# Mutations in a minibinder against 7-cyano-7-deazaguanine synthase

The target is bacterial 7-cyano-7-deazaguanine synthase.

Target sequence: MKGVCLLSGGLDSTVNLAYARREMEIVLCLTADYGQLAARREIEAAQRLARHYNIPHRVVRLPFLARLDTSALTGRRDLPSLEMDELDDHARATETARAVWVPNRNGLLINVAACYAETLGAGRIVVGFNREEAATFPDNSAAFLDAVNRALACSTHNRVQVVSYTLRLTKEDIVRLGNRLGVPWAFVWSCYRGEKEPCGHCESCRRLQRAFLQAKGEDDAHLLS

Starting binder sequence: MRDREEIDFDAGYIKFTSRSLIRRGNDPKAEILIEILYRLAEGESLKEIVSSLSKEELEDAYKAAKKIKKYFKEGSVVDELLEIIEENL

In silico complex, binder last:
């Protein structure tokens, strides 16, 4: 079985790549550049990871998404900062998720990957959907994954299937899985801001910080405030 | 002394938590330590990395490593770094 991986260079996509490599031959990693602040850092991380695993890598450019002018991820409005203790506040999480929402991004990226997959004879598209992000991003949910697979069964000659090995996992579970899979964490980039170093206070940074503290077995959330 | 998986986790842990663990404020010493771990993850030896740093940079890295040592087991990459920096100060 051959697969195409949507690789953003972040925690979730990297662990799914590392897992999927044990189940199938990953013939291509794809990274989207839609004008996001972190585009350069995400591409650099994804390229290092793809090179590490000896997999071809391509960047797909989708500049029209930035021109929709709807998301903090593309710099059109302020990117939220969070404290560790805000991560489980549903009202706050909904607010920050709406701020960074890119309309139908995963739907678009999956269809782009499906074009590559059919051309390359790949029966699988690997994504990084997970339980924490599914709570606030509808295009990360199990319901969306099921619906997109029904659509691809109609819209492709090869009936390509989208898979996520982290669908039911928390970020802590994903870090623990990545450790068992030997993921090179130094190559990972998850910060939304895309500066020289992770900013430490965007939602992506805070969720990763908490996940690593939990995976180490320490409850030091008060030290991260 | 240490295996690759332990180095990778320690590098990730420091990379993603260092702003909160090393400083309760703006302590630039963490940046040198993170740079050392990046170079180590890329395959450079600690000796090569340490010999390339100024005395001021070595002192900064030493202070950062001492602050985080309590979060790591004896024999970790943090202990190895402390030892080799001491040899070069």
């Amino acid at each position: 079985m051959k697969g195409v991986c949507l690789l953003s260079g972040g925690l979730d996509s990297t662990v799914n790549l590392a897992y999927a490599r044990r189940e199938m031959e990953i013939v291509l990693c794809l990274t989207a550049d839609y004008g996001q602040l972190a585009a350069r850092r995400e591409i650099e991380a994804a390229q290092r990871l793809a090179r590490h695993y000896n997999i071809p890598h391509r960047v797909v450019r989708l500049p029209f998404l930035a021109r929709l002018d709807t998301s903090a991820l593309t710099g059109r409005r302020d990117l939220p900062s969070l404290e560790m203790d805000e991560l489980d506040d549903h009202a706050r999480a909904t607010e920050t998720a709406r701020a960074v929402w890119v309309p139908n991004r995963n739907g678009l990226l999956i269809n782009v990957a499906a074009c590559y997959a059919e051309t390359l004879g790949a029966g699988r598209i690997v994504v990084g959907f997970n339980r924490e992000e599914a709570a606030t991003f509808p295009d990360n949910s199990a319901a969306f994954l099921d619906a997109v697979n029904r659509a691809l069964a109609c819209s492709t000659h090869n009936r390509v299937q989208v898979v996520s090995y982290t669908l039911r996992l928390t970020k802590e579970d994903i870090v623990r899985l990545g450790n068992r899979l030997g993921v090179p964490w130094a190559f990972v980039w998850s910060c939304y801001r895309g500066e020289k170093e992770p900013c430490g206070h965007c939602e992506s940074c805070r969720r990763l910080q908490r996940a690593f503290l939990q995976a180490k077995g320490e409850d030091d959330a008060h030290l991260l405030s | 002394m240490r295996d690759r998986e332990e180095i990778d986790f320690d590098a990730g842990y420091i990379k993603f938590t260092s702003r909160s663990l090393i400083r309760r404020g703006n302590d630039p010493k963490a940046e040198i330590l993170i740079e050392i771990l990046y170079r180590l993850a890329e395959g450079e030896s600690l000796k090569e990395i340490v010999s390339s740093l100024s005395k001021e940079e070595l002192e900064d890295a030493y202070k950062a490593a001492k602050k985080i040592k309590k979060y790591f087991k004896e024999g970790s990459v943090v202990d190895e770094l402390l030892e080799i920096i001491e040899e070069n100060l």

All structures and binding effects described here are computed, not measured.

## Design 1: Phe16 to Leu and Tyr71 to Trp

Mutating Phe16 to Leu and Tyr71 to Trp in the starting binder, the first template, lowers predicted affinity. In the template, Phe16 on helix 1 rests against the target's hydrophobic Val188, Leu208 and Phe212. Tyr71 on helix 4 meets target Leu223 and makes a backbone hydrogen bond to target Lys216. The mutant cannot be placed reliably on the target, and the effects of its mutations cannot be separated. Neither is kept.

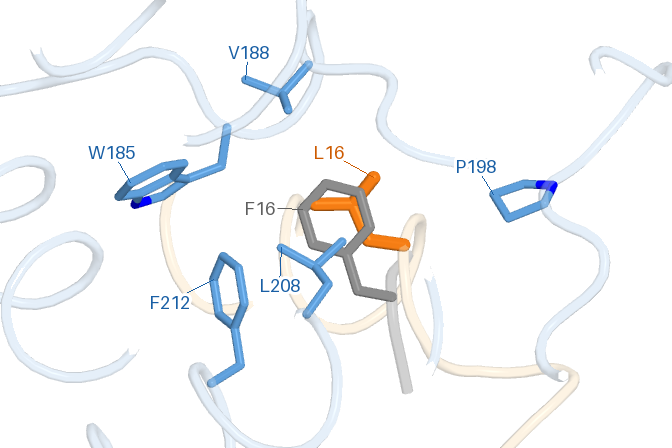
Phe16 to Leu, with the old side chain in gray, the new one in orange, and target residues including Val188, Leu208 and Phe212 in blue. Each close-up shows one of several predicted models, with close polar atoms joined by dashes; the text counts only contacts that most of the models share.

## Design 2: Glu5 to Ala

Changing Glu5 to Ala gives a better predicted binder. Both side chains only graze target Asn179, but farther along helix 1, Phe16 gains contact with target Trp185 and Arg19 forms a salt bridge with target Glu195. Alanine favors helices and may act indirectly by steadying this one. This design becomes the template.

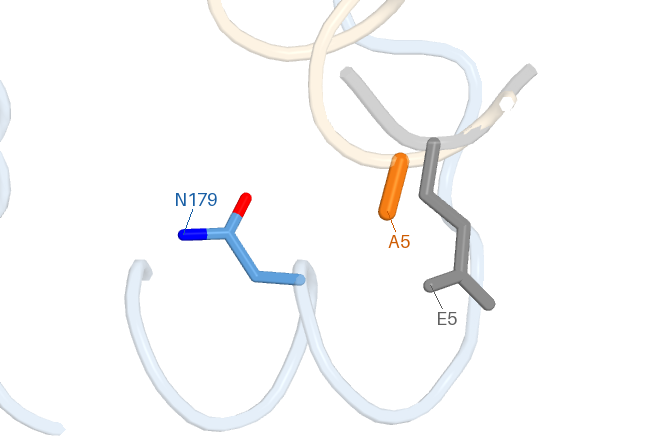
Glu5 to Ala beside target Asn179.

## Design 3: Glu56 to Ser and Val77 to Leu

With Glu56 to Ser in helix 4 and Val77 to Leu in helix 5, predicted affinity rises. Neither position holds a lasting contact with the target before or after, and binder Thr17 loses its contact with target Gln209, so the interface does not explain the gain. Both mutations are carried forward.

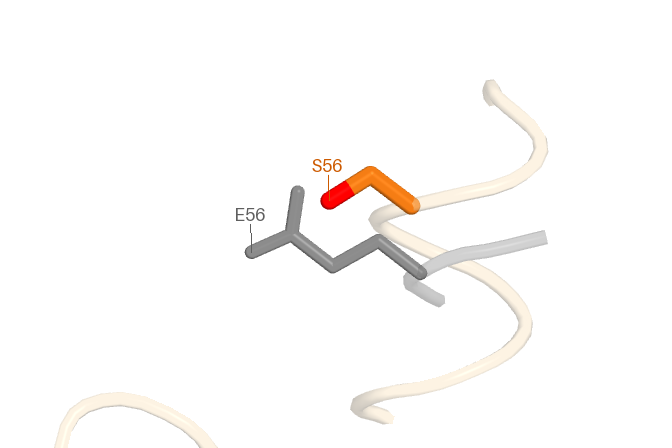
Glu56 to Ser, with no target residue near enough to be drawn.

## Design 4: Glu42 to Asn

Mutating Glu42 to Asn in helix 2 is expected to hurt. Either residue lies against target Phe187, and binder Tyr38 even gains a hydrogen bond to target Arg48. Losing a negative charge near target Arg48 and Arg51 may account for the cost. The template keeps Glu42.

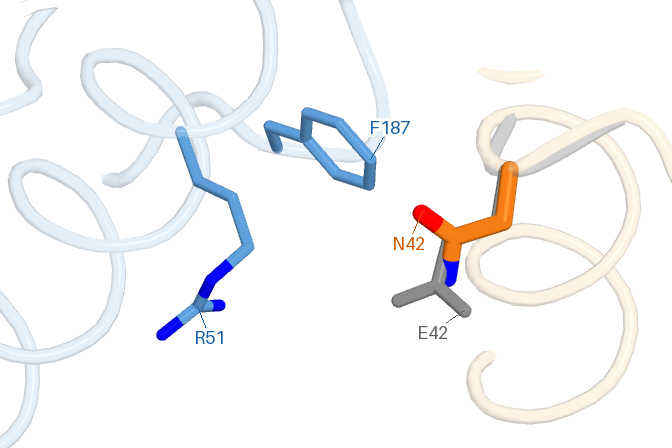
Glu42 to Asn near target Arg51 and Phe187.

## Design 5: Ala41 to Met

Changing Ala41 to Met in helix 2 makes a much poorer predicted binder. Alanine touches target Phe187, while methionine also reaches target Pro184 and Ala186. Meanwhile binder Phe9 loses contact with target Asn179. The longer side chain may crowd a close-fitting spot and shift the binder, so added contact need not mean a better fit. Ala41 stays.

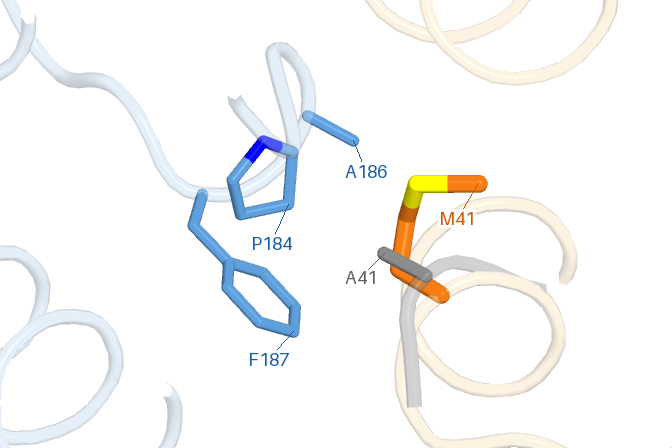
Ala41 to Met with target Pro184, Ala186 and Phe187.

## Design 6: Phe16 to Met

On mutating Phe16 to Met, predicted affinity falls sharply. Methionine still meets target Leu208 and Phe212, and it lies against target Gln209 while keeping the backbone hydrogen bond to it. However, it gives up target Trp185 and Val188, and binder Tyr13 loses target Lys216. A slim, flexible chain probably fills this hydrophobic site less well than a flat ring. The template is unchanged.

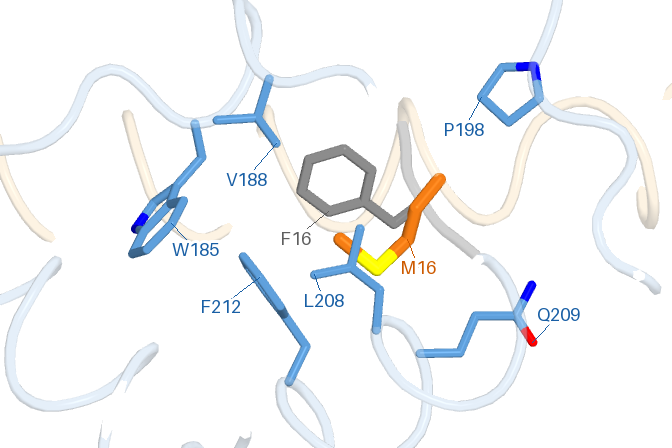
Phe16 to Met among target residues including Trp185, Val188, Leu208 and Phe212.

## Design 7: Phe9 to Met, Ser20 to Ala and Leu37 to Met

Together, Phe9 to Met, Ser20 to Ala and Leu37 to Met are predicted to destabilize the complex severely. On the template's helix 1, Phe9 contacts target Asn179, Phe212, Ala215 and Lys216, and Ser20 hydrogen-bonds to target Gln209. Leu37 on helix 2 only brushes target Ala186. Losing the ring or the hydroxyl could matter, but the mutant yields no dependable bound structure to check. All three mutations are dropped.

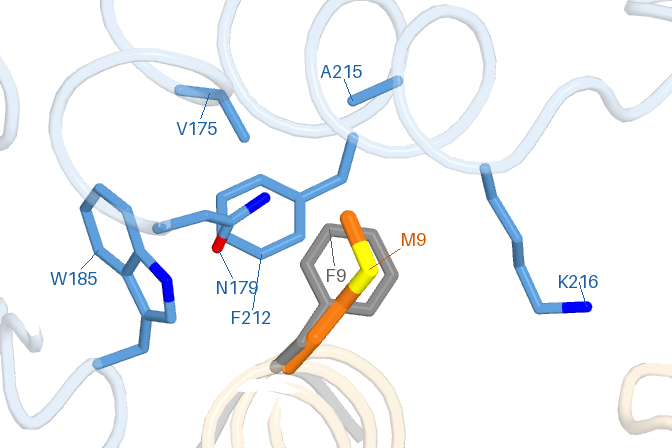
Phe9 to Met, overlaid on the template's pose, near target Asn179, Phe212, Ala215 and Lys216.

## Design 8: Leu21 to Pro, Asp27 to Ser and Phe72 to Tyr

With Leu21 to Pro, Asp27 to Ser and Phe72 to Tyr, predicted affinity is far lower. Leu21 on helix 1 leans on target Leu223, whereas the binder's loop residues Asp27 and Phe72 scarcely reach target Glu197 and Lys216, respectively. Proline lacks the backbone NH that a helix uses, making it a plausible cause, although it is not tested alone and the mutant's placement is uncertain. The template stands.

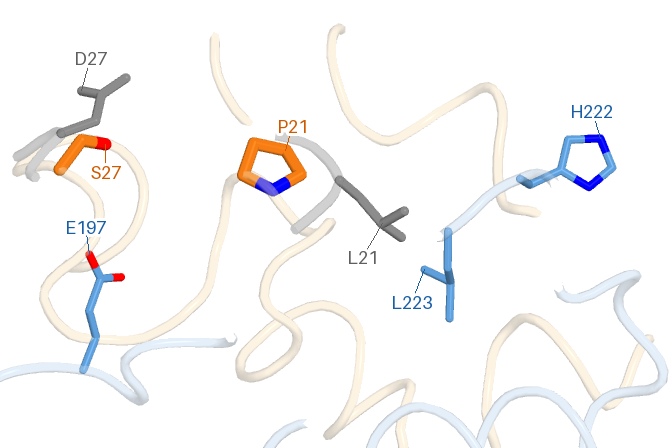
Leu21 to Pro and Asp27 to Ser, overlaid on the template's pose, with target Glu197, His222 and Leu223.

## Design 9: Ser20 to His

Mutating Ser20 to His is predicted to stabilize the complex. Histidine preserves serine's hydrogen bond to target Gln209, adds hydrogen bonds to the backbone of target Gly200 and Leu224, and nestles against both and target His201. Its polar ring appears to span a gap that serine cannot, outweighing the contact lost between binder Phe9 and target Asn179. His20 enters the template.

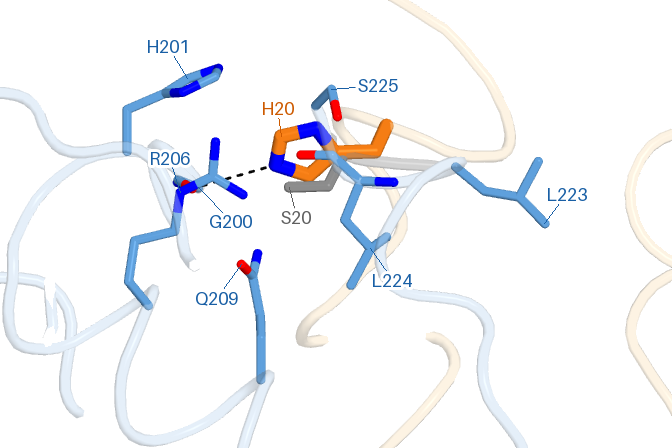
Ser20 to His with target residues including Gly200, His201, Gln209 and Leu224.

## Design 10: His20 to Ser, Glu31 to Asp and Tyr71 to His

Combining His20 to Ser, Glu31 to Asp and Tyr71 to His gives a poorer predicted binder. Ser20 loses histidine's hydrogen bonds and packing, and His71 only skims the target's Lys216 and Leu223. Asp31 on helix 2 retains the salt bridge to target Lys196 but sits near the negative target Glu197. Binder Glu42 also loses a salt bridge to target Arg51. Any of these changes could contribute, and the design is set aside.

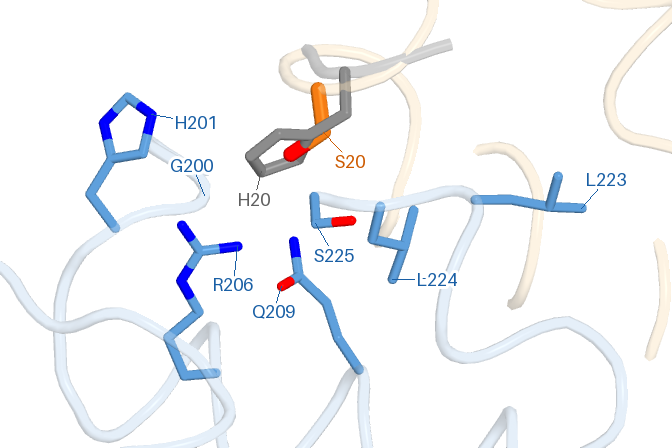
His20 to Ser with target residues including Gly200, Arg206 and Gln209.

## Design 11: Phe9 to Pro, Phe16 to Trp and Ala41 to Leu

After Phe9 to Pro, Phe16 to Trp and Ala41 to Leu, predicted affinity falls steeply. No trustworthy binding arrangement emerges. Proline removes the ring that meets target Val175, Phe212, Ala215 and Lys216 and may distort helix 1, while tryptophan and leucine may overfill their sites near target Val188 and Phe187. None is retained.

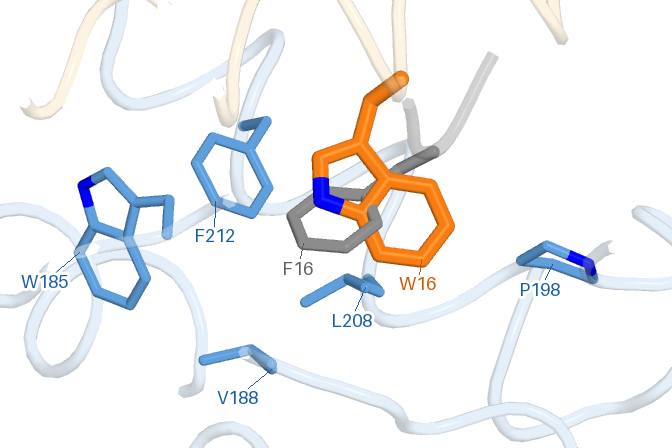
Phe16 to Trp among target residues including Val188, Leu208 and Phe212.

## Design 12: Asp8 to Phe and Phe16 to Met

Pairing Asp8 to Phe with Phe16 to Met is expected to hurt. On helix 1, Phe8 settles against target Val183 and Pro184, which aspartate hardly reaches. Met16, however, loses target Val188 and the backbone hydrogen bond to target Gln209. The new packing seems not to make up for the missing ring at position 16, and the template stays as it is.

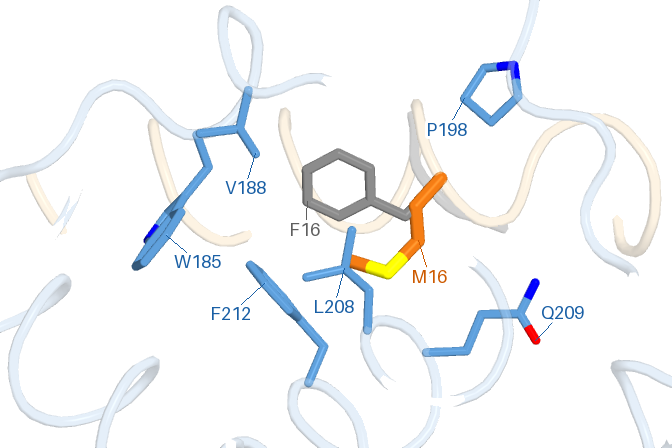
Phe16 to Met near target Val188, Leu208, Gln209 and Phe212.

## Design 13: Lys15 to Ala and Tyr38 to Arg

The design with Lys15 to Ala and Tyr38 to Arg is a far poorer predicted binder. In the template, Lys15 on helix 1 hydrogen-bonds to the backbone of target Ala186 and Val188, which alanine's side chain cannot do. Tyr38 on helix 2 lies against target Arg48, Ala186 and Phe187, so an arginine there might be repelled by the target's arginine. Both explanations are tentative because the mutant has no well-defined bound position. The mutations are discarded.

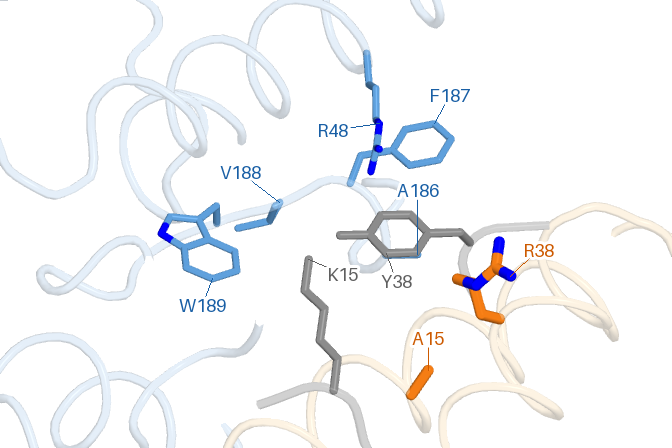
Lys15 to Ala and Tyr38 to Arg with target Arg48, Ala186, Phe187, Val188 and Trp189.

## Design 14: Phe16 to Met

With Phe16 to Met alone, now in the template carrying His20, predicted affinity is lower. Contact with target Val188 again disappears, along with the backbone hydrogen bond to target Gln209. Binder Phe9 loses target Ala215 and binder His20 loses target Gly200, suggesting a disturbance along helix 1. A new hydrogen bond from binder Asn26 to target Lys196 apparently does not compensate. Phe16 stays.

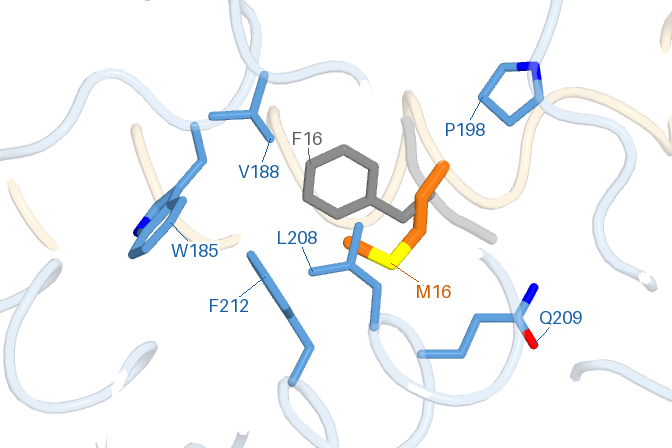
Phe16 to Met with target residues including Val188, Leu208 and Gln209.

## Design 15: Phe16 to Tyr, Tyr38 to Trp and Glu42 to Gln

The combination of Phe16 to Tyr, Tyr38 to Trp and Glu42 to Gln is predicted to destabilize the complex greatly. Tyr16 hydrogen-bonds to the backbone of target Val188 and Ser190 but loses the packing against Val188. Trp38 retains only target Phe187, and neutral Gln42 loses both that residue and the salt bridge to target Arg51. Binder Arg19 also loses its salt bridge to target Glu195. These conservative-looking mutations seem to cost more together than the new hydrogen bonds return, and none is kept.

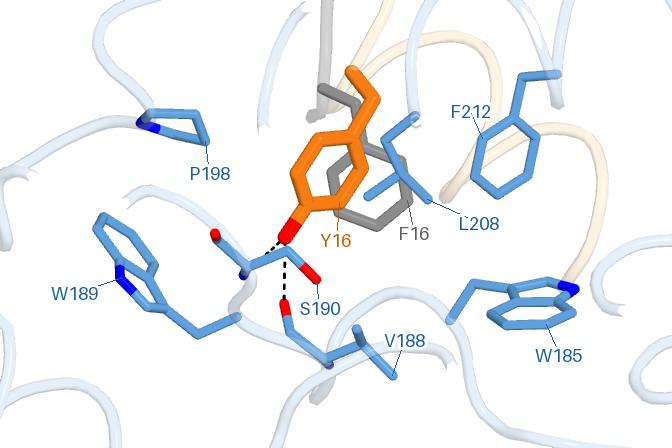
Phe16 to Tyr with target residues including Val188, Ser190, Pro198 and Phe212.

## Design 16: Phe9 to Trp, Gly25 to His and Tyr38 to Thr

With Phe9 to Trp, Gly25 to His and Tyr38 to Thr, predicted affinity is higher. Trp9 keeps target Val175, Phe212, Ala215 and Lys216 and adds Asn179. His25, in a binder loop, makes no persistent contact, and Thr38 holds target Arg48 and Phe187 but releases Ala186. Elsewhere, binder Arg19 switches its salt bridge from target Glu195 to Glu197, and binder Phe16 loses its backbone hydrogen bond to target Gln209. The broader ring at position 9 may cover its patch better, but the gain cannot be assigned to one mutation. All three enter the template.

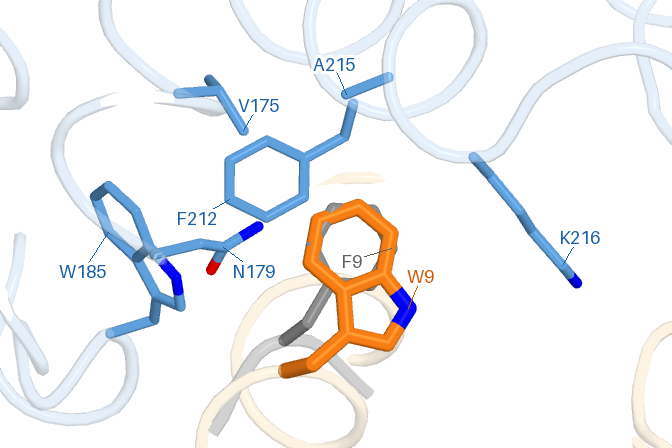
Phe9 to Trp with target residues including Val175, Asn179, Phe212 and Lys216.

## Design 17: Tyr71 to Trp

Mutating Tyr71 to Trp is expected to hurt badly. Tyrosine lies against target Leu223 and makes a backbone hydrogen bond to target Lys216, whereas the mutant cannot be positioned with confidence. The bulkier double ring may not fit there. The template retains Tyr71.

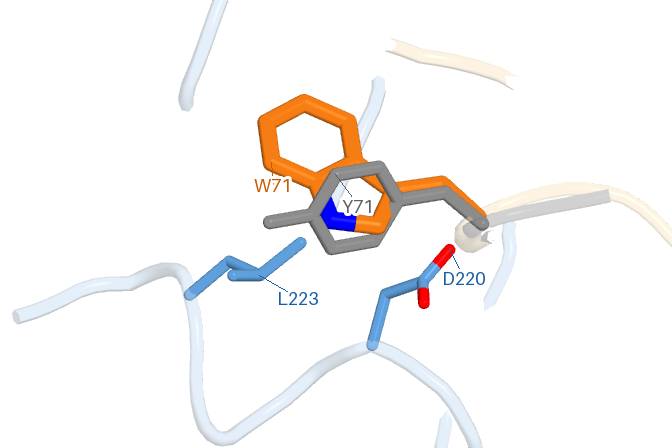
Tyr71 to Trp, overlaid on the template's pose, beside target Asp220 and Leu223.

## Design 18: Trp9 to Ser

Changing Trp9 to Ser lowers predicted affinity drastically. Small, polar serine probably cannot cover the surface that tryptophan spans from target Val175 and Asn179 to Phe212, Ala215 and Lys216, and no reliable complex is obtained. As the only mutation, it points to position 9 as a major anchor. Trp9 stays.

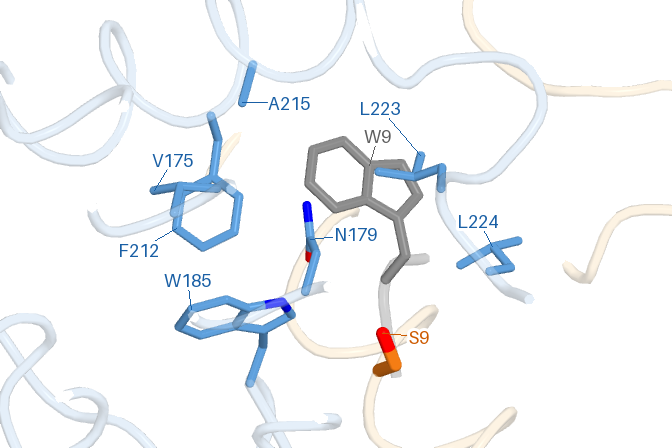
Trp9 to Ser with target residues including Val175, Asn179, Phe212 and Ala215.

## The final design and what the target favors

The best overall is design 16, a far better predicted binder than the start, with a confidently modelled interface. It carries Glu5 to Ala, Phe9 to Trp, Ser20 to His, Gly25 to His, Tyr38 to Thr, Glu56 to Ser and Val77 to Leu.

Final binder sequence: MRDRAEIDWDAGYIKFTSRHLIRRHNDPKAEILIEILTRLAEGESLKEIVSSLSKSELEDAYKAAKKIKKYFKEGSLVDELLEIIEENL

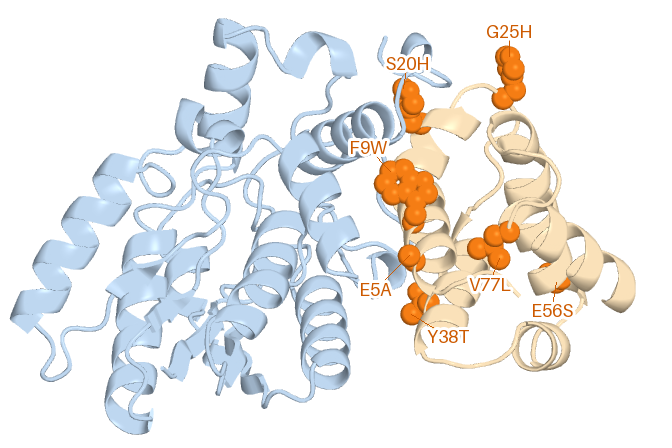
The whole final complex, with the target in pale blue, the binder in pale orange, and side chains that differ from the start as orange spheres.

The predictions favor an aromatic face on binder helix 1, where Trp9, Tyr13 and Phe16 gather around target Phe212. Position 9 suits a large ring, and position 16 does best with phenylalanine, which reaches target Val188 where methionine does not. Polar side chains complete this face: Lys15 bonds to the target backbone, Arg19 pairs with target Glu197, and His20, preferred to serine, hydrogen-bonds in the final model to target Arg206 and the backbone of target Leu223.

On helix 2, the predictions favor a small alanine at position 41 against target Phe187 and a negative glutamate at 42 beside target Arg48 and Arg51, while position 38 accommodates tyrosine or threonine. On helix 4 they favor tyrosine at 71. Single mutations argue against serine at 9, methionine at 16 or 41, asparagine at 42 and tryptophan at 71. Proline in helix 1, loss of Lys15 and arginine at 38 also look unfavorable, although that evidence comes only from combined mutations.